# Designing a minibinder for a DUF6314 family protein

The target is a DUF6314 family protein from Planktotalea sp. The site consists of several strands and their adjoining loops, and it faces an 83-residue minibinder.

Target sequence: MTVSTSNFLGHWQIERTIDDVLSQSGAVFAGTASISRNIPHWIYAEVGTLTMAGSKPMMAERQYLWRPDENGFDIFFSDERFFHRLTLSGQTQAAHWCDPDQYDVIYDFTDFPQWKSTWRVTGPRKNYVMHSMFSRA

Starting binder: MKKKLTLEEIFERLERFLKNFKFVYRLSSDPSTFKVSTSSPYEAYRDVVRDLLDNSDDPEEARKVIREFYEKHREDFEKILKT

Computed backbone of the complex, before any changes:
Amino acid sequence: MTVSTSNFLGHWQIERTIDDVLSQSGAVFAGTASISRNIPHWIYAEVGTLTMAGSKPMMAERQYLWRPDENGFDIFFSDERFFHRLTLSGQTQAAHWCDPDQYDVIYDFTDFPQWKSTWRVTGPRKNYVMHSMFSRA
Amino acid sequence: MKKKLTLEEIFERLERFLKNFKFVYRLSSDPSTFKVSTSSPYEAYRDVVRDLLDNSDDPEEARKVIREFYEKHREDFEKILKT
Repeated sequence: MTVSTSNFLGHWQIERTIDDVLSQSGAVFAGTASISRNIPHWIYAEVGTLTMAGSKPMMAERQYLWRPDENGFDIFFSDERFFHRLTLSGQTQAAHWCDPDQYDVIYDFTDFPQWKSTWRVTGPRKNYVMHSMFSRA
Repeated sequence: MKKKLTLEEIFERLERFLKNFKFVYRLSSDPSTFKVSTSSPYEAYRDVVRDLLDNSDDPEEARKVIREFYEKHREDFEKILKT
């Protein structure tokens, strides 16, 4: 692996599609993320617009806490509950159980600094896939 | 649009709006999710209603269909438009 955690610092352009099986609807997100040093965690913050067919764009944002180590990041929600681990290794997988929903992710760093994530969220009232592509801003 | 909308097409567009924004609501309640501006869903609904009325052969009947659809799904609309 030639990618280190410090290579993630800075600003990223995001192109994302979200496909919801339950409503048979989709959305497109376009925006930016910043990953910045902070004590005691690095801050991942994204902001952009979410657009669904036939609707005006809506502002959307989200934030996570990223804690680096030598092999990747432990990722937490803003209230410091553990979410999942991102391991810097070509193409990697992680999962998170938030009863009653299952969150599965595949990360792909093989073309870094372009990198991708694919989330699948499944549960009694959730079934959607989220594809994100990150590129340097 | 050049074509005028039938009442069936108006109903279908209302169903699509509701389906789309129920999905947005689910995303907003998800721990991995977005905070979405509540003013944007209201503007989207207002714009949909305006377009339906402007493109209807019978705006009075279209208003009736729109109102009845809203009342049938009031709880869902109130969640969506308040977020």

All structures and changes in binding here come from prediction, not experiment. Mutations are always in the binder. Each design is built on and compared with the reference, the best design so far.

## 1. What does N20L + D30E + A44L do?

In the binder, Asn20 touches target Met52 and hydrogen-bonds to the Ala53 backbone, Asp30 bonds with target Tyr103, Tyr128 and Lys126, and Ala44 has no steady contact. Predicted binding is about unchanged, so the starting design remains the reference. The hydrogen bonds to target Ala53 and Tyr128 go, but Glu30 keeps the salt bridge and Leu44 grazes target Met58. Those two bonds may be dispensable.

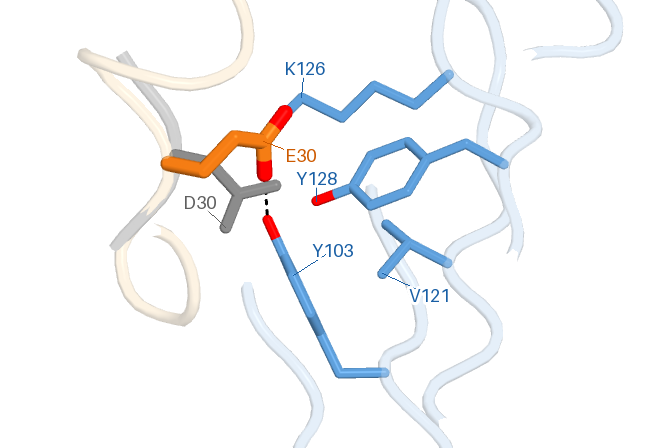
D30E near target Tyr103, Lys126 and Tyr128, with the old side chain gray, the new one orange and target residues blue. Dashes in these pictures mark polar contacts in a single prediction; the text counts only contacts that most of the models share.

## 2. How does S32V fare?

Binder Ser32 lies against target Phe83 and Tyr103, its backbone bonding to Arg62 and Tyr64. The design comes out about level in the prediction and is not kept. Valine adds contact with target Trp119 but loses the Tyr64 bond, perhaps an even trade.

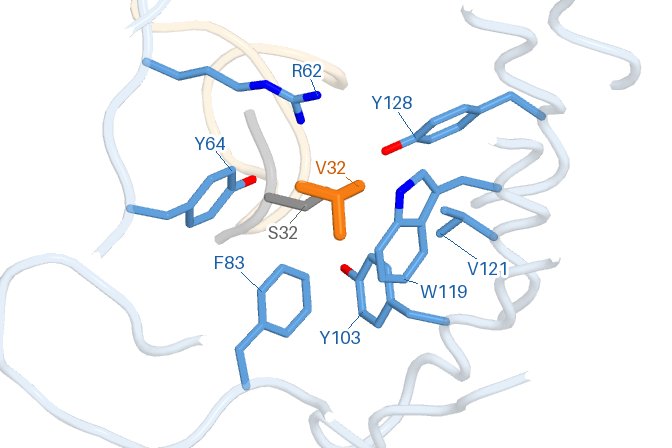
S32V among target Arg62, Tyr64, Phe83 and Trp119.

## 3. What comes of K19N + F23I + F34E?

Binder Lys19 touches target Ser23, Phe23 meets target Ile18, Asp20 and Met52, and Phe34 sits among target Arg16, Ile18, Phe29, Ala60 and Met130. Predicted binding is reduced, with no reliable placement of the binder. Putting a charge into the largely nonpolar surroundings of position 34 is one plausible cause.

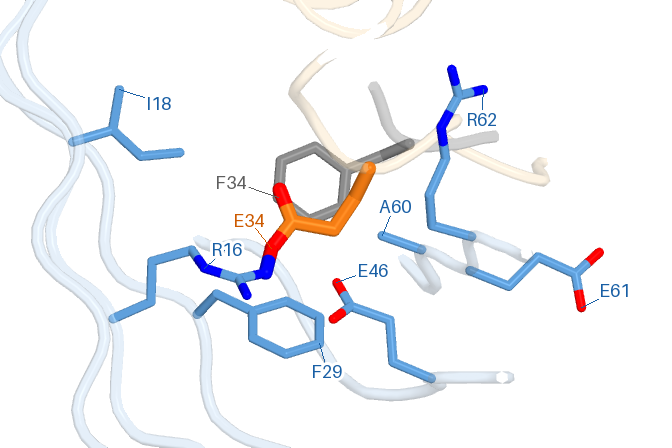
F34E beside target Arg16, Ile18, Phe29 and Ala60.

## 4. What happens with L27M + F34T?

Binder Leu27 rests on target Ile18 and Tyr128, while Phe34 fills the neighboring hydrophobic patch. This design falls behind in the prediction, and its pose is uncertain. Threonine may be too small and polar for the patch, though methionine could also contribute.

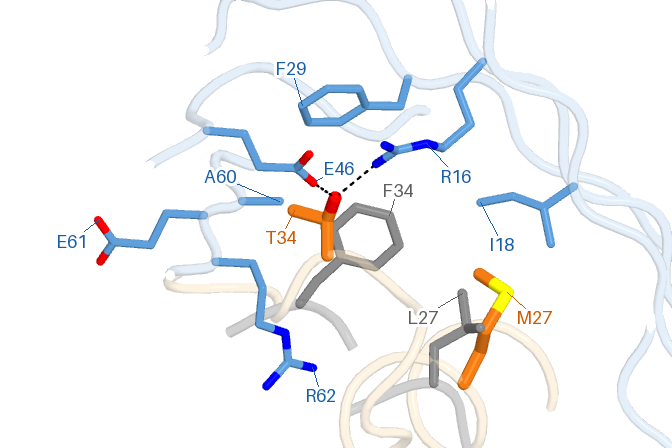
F34T and L27M near target Ile18, Phe29 and Ala60.

## 5. How does F23Y + D30E + V36I compare?

Binder Phe23 covers target Ile18 and Met52, Asp30 pairs with target Lys126, and Val36 touches target Met58. Predicted binding is reduced, and no convincing complex forms. Since design 1 tolerates D30E, suspicion falls on tyrosine's hydroxyl or isoleucine's extra bulk.

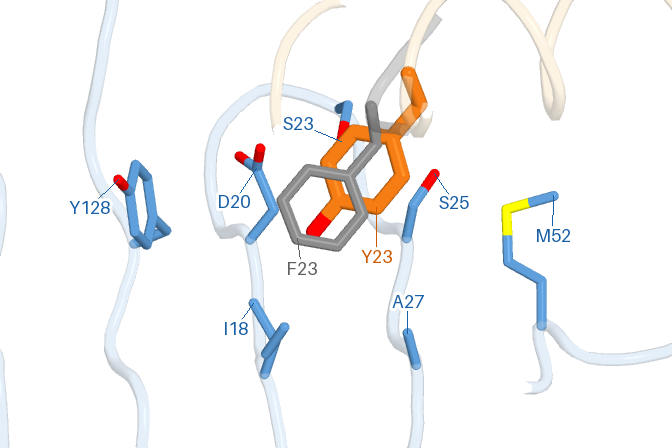
F23Y near target Ile18, Asp20 and Met52.

## 6. What does F23I + K35R change?

Binder Phe23 contacts target Ile18, Asp20 and Met52, and Lys35 pairs backbone to backbone with target Glu61. The pair comes out behind in the prediction, without a dependable pose. Arginine should preserve a backbone bond, so isoleucine, branched close to the helix backbone, is the likelier problem.

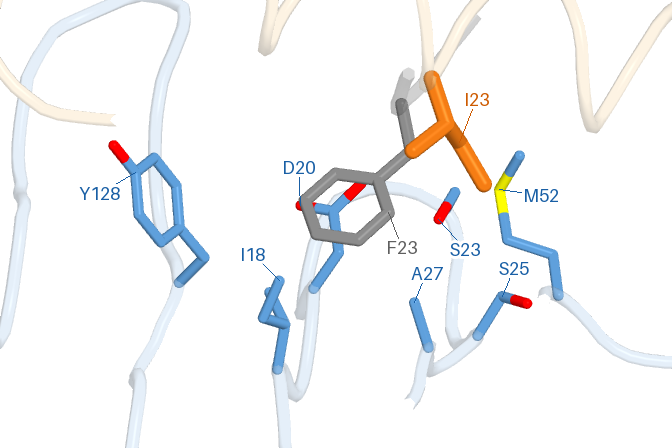
F23I beside target Ile18, Asp20 and Met52.

## 7. Where does F23L + V24I lead?

Binder Phe23 and Val24 both touch target Met52, with Val24 also reaching Met58. Predicted binding is improved, and this becomes the reference. Leu23 meets target Ile18, Asp20 and Gly26, while Ile24 keeps both methionines. Binder Arg26 gains target Leu22 and Lys126, although Asp30 loses its target Tyr103 contacts and Lys126 salt bridge. The helix may seat better, but neither mutation can be credited alone.

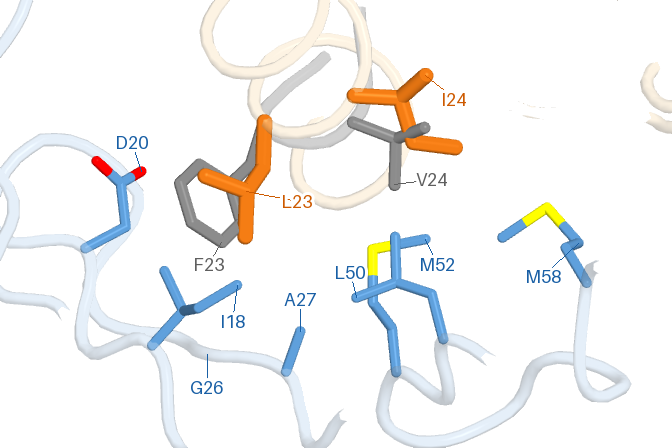
F23L and V24I against target Ile18, Gly26, Met52 and Met58.

## 8. What follows from L23R + P31H + K35E?

Binder Leu23 lies on target Ile18, Pro31 nestles among target Phe77, Phe83, His96, Cys98 and Tyr103, and Lys35 bonds to the target Glu61 backbone. Predicted binding is greatly reduced, and the binder finds no settled position. Two hydrophobic contacts turn polar and an acid arrives beside target Glu61; any of these could hurt.

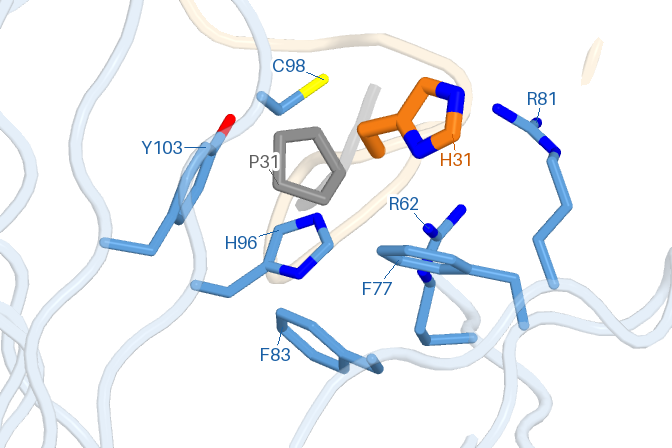
P31H among target Phe77, Phe83, His96 and Tyr103.

## 9. How does R16Q + K19R + F34L fare?

Binder Arg16 touches target Ala53, Lys19 touches target Ser23, and Phe34 contacts target Arg16, Phe29, Ala60 and Arg62. The design comes out ahead in the prediction and takes over as the reference. Gln16 and Arg19 keep the same partners, while Leu34 meets target Leu50, Ala60, Glu61 and Arg62. Leucine may fit this patch better, though its effect is not isolated.

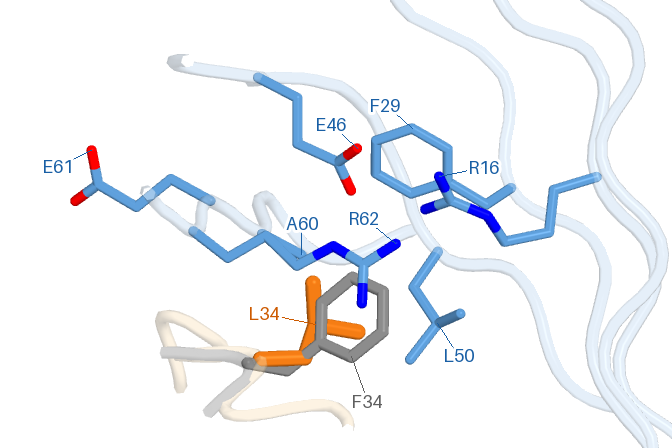
F34L near target Phe29, Leu50, Ala60 and Arg62.

## 10. What does N20W + R26L + V36I do?

Binder Asn20 hydrogen-bonds to target Ala53 and Ser55, Arg26 forms a salt bridge with target Asp20, and Val36 touches target Met58. Predicted binding is sharply reduced, leaving no trustworthy pose. Leucine cannot make the salt bridge, and tryptophan may crowd the target's loop. V36I, also present in design 5, is another suspect.

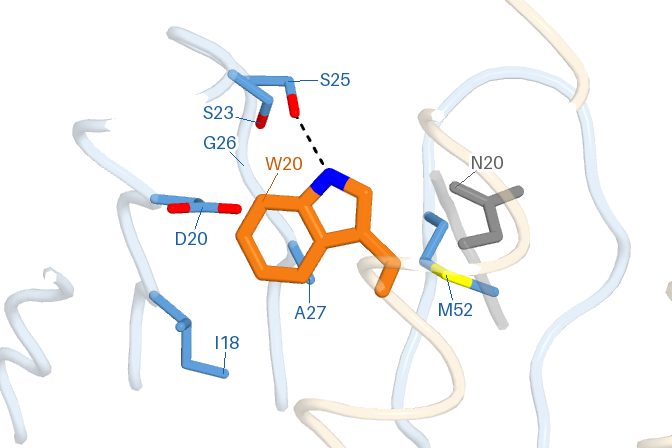
N20W near target Ser25, Gly26 and Met52.

## 11. What comes of L27A + S29T?

Binder Leu27 leans on target Ile18 and Tyr128, and Ser29 hydrogen-bonds to target Lys126. This design lands far behind in the prediction, with its placement unresolved. Threonine retains a hydroxyl, so the loss of leucine's hydrophobic bulk seems the likelier cause.

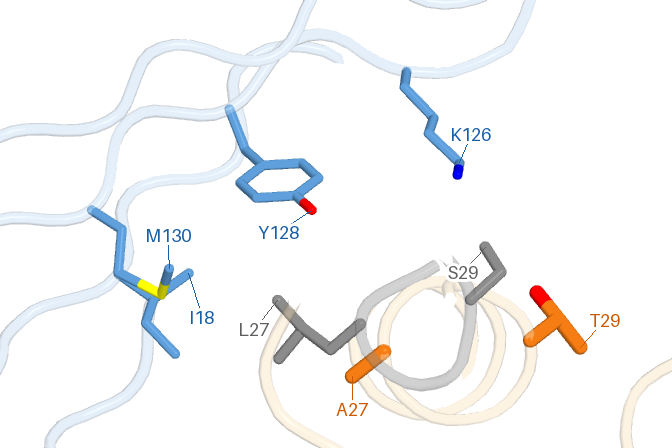
L27A and S29T beside target Ile18, Lys126 and Tyr128.

## 12. What happens with L27Y + P31M + S37L?

Binder Leu27 contacts target Ile18 and Tyr128, Pro31 sits in the aromatic cluster around target Phe83, and Ser37 pairs with the target Met59 backbone. Predicted binding is much reduced, and no credible arrangement emerges. All three side chains grow, so crowding is plausible, as is a looser loop without proline.

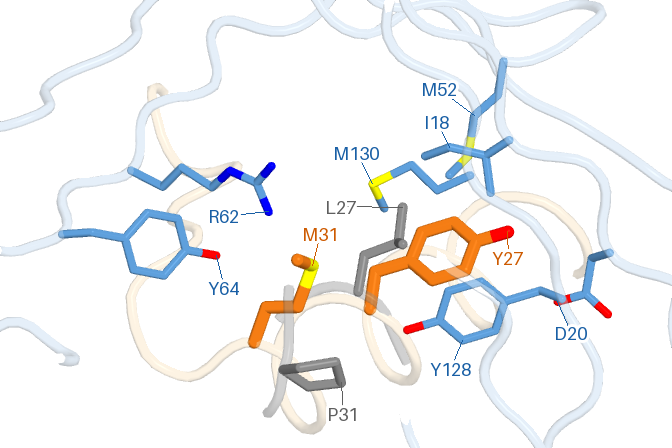
P31M and L27Y near target Ile18, Tyr64 and Tyr128.

## 13. How does R26K + P31F compare?

Binder Arg26 pairs with target Asp20 and touches Leu22 and Lys126; Pro31 contacts target Phe77, Phe83, Tyr103 and Val121. The design comes out behind in the prediction. Lysine keeps only the salt bridge. Phe31 adds target Trp119, but binder Ser32 loses its bond to target Tyr64, and Asp30 loses its salt bridge to target Arg81 and approaches the like-charged Asp101. The larger ring may displace the loop.

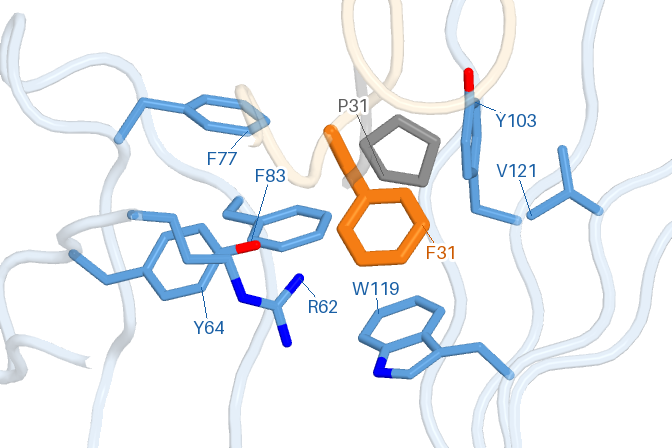
P31F among target Phe77, Phe83, Tyr103 and Trp119.

## 14. What does P41A change?

Pro41, in the binder's second helix, has no steady target contact. Predicted binding is greatly improved, making this the reference. Ala41 only brushes target Met58, too little to explain the gain. Elsewhere, binder Phe17 reaches target Ser55 and Met58 and Gln16 bonds to target Ser25, while Asn20 loses its Ser55 bond. Removing proline may let the helices settle differently.

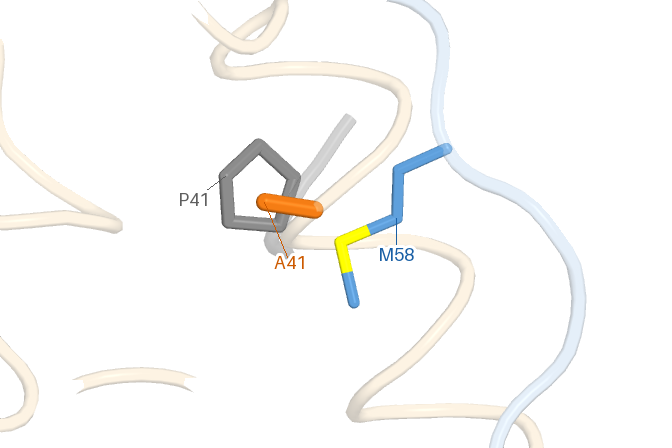
P41A near target Met58, with the old binder laid onto the new pose.

## 15. Where does L27F + S32D + V36A lead?

Binder Leu27 rests on target Ile18 and Tyr128, Ser32 hydrogen-bonds to target Arg62, Tyr64 and Tyr128, and Val36 touches target Met58. The design falls far behind in the prediction and has no reliable pose. A bulky ring, a charge near aromatic residues or thinner cover over target Met58 could each be responsible.

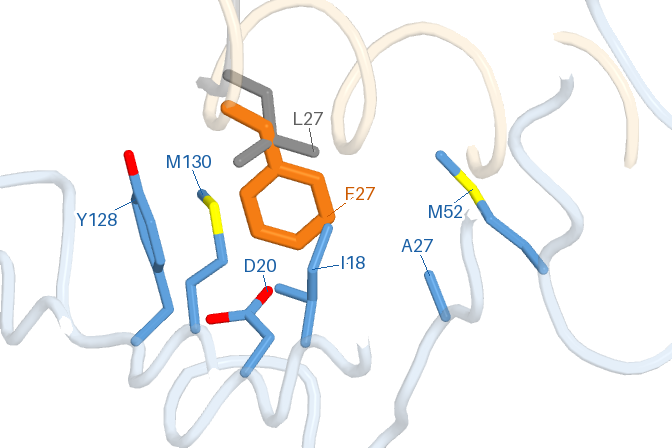
L27F beside target Ile18, Tyr128 and Met130.

## 16. How does L27K fare?

Binder Leu27 again starts against target Ile18 and Tyr128. With this single mutation, predicted binding is greatly reduced and the binder cannot be placed with confidence. Lysine probably brings an unwelcome charge to a hydrophobic spot near target Arg125 and Lys126.

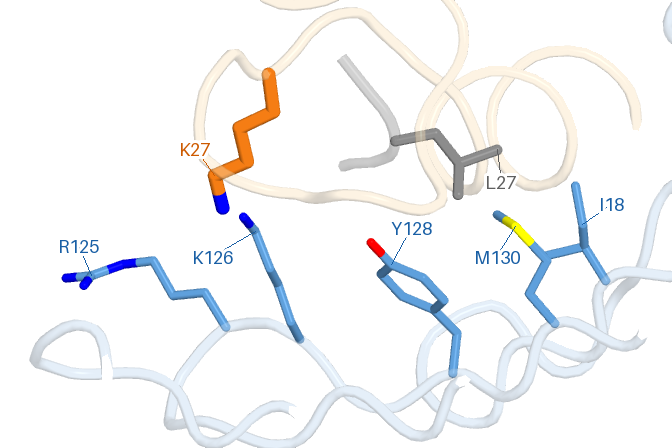
L27K near target Ile18, Arg125, Lys126 and Tyr128, with the variant laid onto the earlier design's pose.

## 17. What does L34V do?

Binder Leu34 contacts target Leu50, Ala60, Glu61 and Arg62. This design comes out far behind in the prediction. Val34 instead touches target Phe29, Glu46 and Ala60, and binder Gln16 and Arg19 lose their contacts. Like threonine, valine is short and branches early, so it may fill the space poorly and shift the binder.

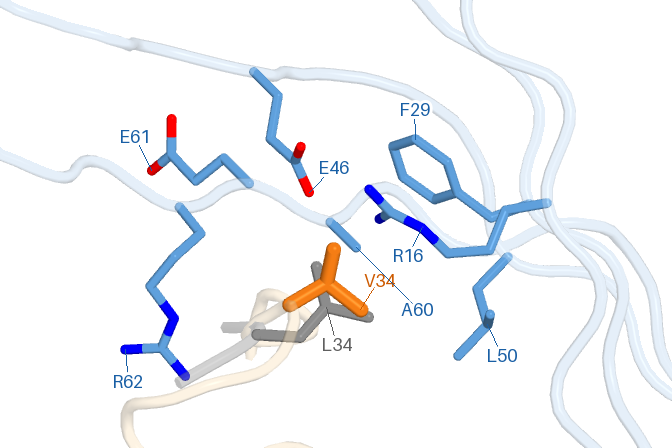
L34V among target Phe29, Glu46, Leu50 and Ala60.

## What this target wants

The best is design 14, far ahead of the start in predicted binding and with a confidently modelled interface. It carries R16Q + K19R + F23L + V24I + F34L + P41A.

Final binder: MKKKLTLEEIFERLEQFLRNFKLIYRLSSDPSTLKVSTSSAYEAYRDVVRDLLDNSDDPEEARKVIREFYEKHREDFEKILKT

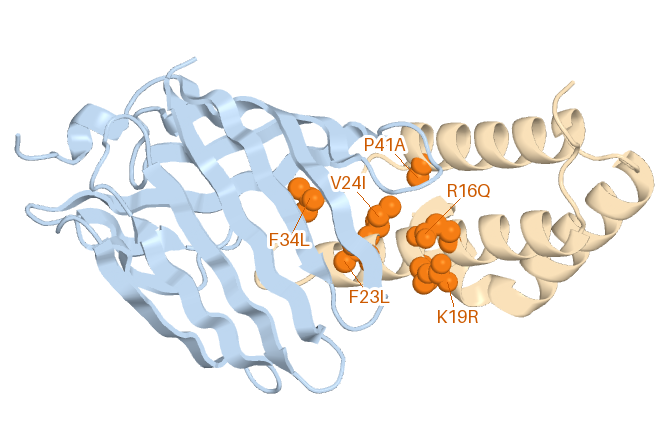
The whole final complex, with the target pale blue, the binder pale orange and side chains that differ from the start as orange spheres.

On the binder's first helix, the predictions favor hydrophobic Leu23, Ile24 and Leu27, which together meet target Gly26, Met52, Met58, Ile18 and Tyr128. Arg26 supplies a positive partner for target Asp20.

In the binder's loop, they favor compact Pro31 in the target's aromatic cluster, a small uncharged residue at 32, Leu34 against target Leu50 and Ala60, and Val36 on target Met58. The backbones of binder Lys35 and Ser37 pair with target Glu61 and Met59. In the second helix, alanine is preferred to proline at 41.

The clearest things to avoid in the predictions are lysine at binder position 27 and valine at 34, each tested alone. Combined mutations also argue, less firmly, against any other replacement tried at 27 or 31, polar residues at 34, and isoleucine, tyrosine or arginine at 23.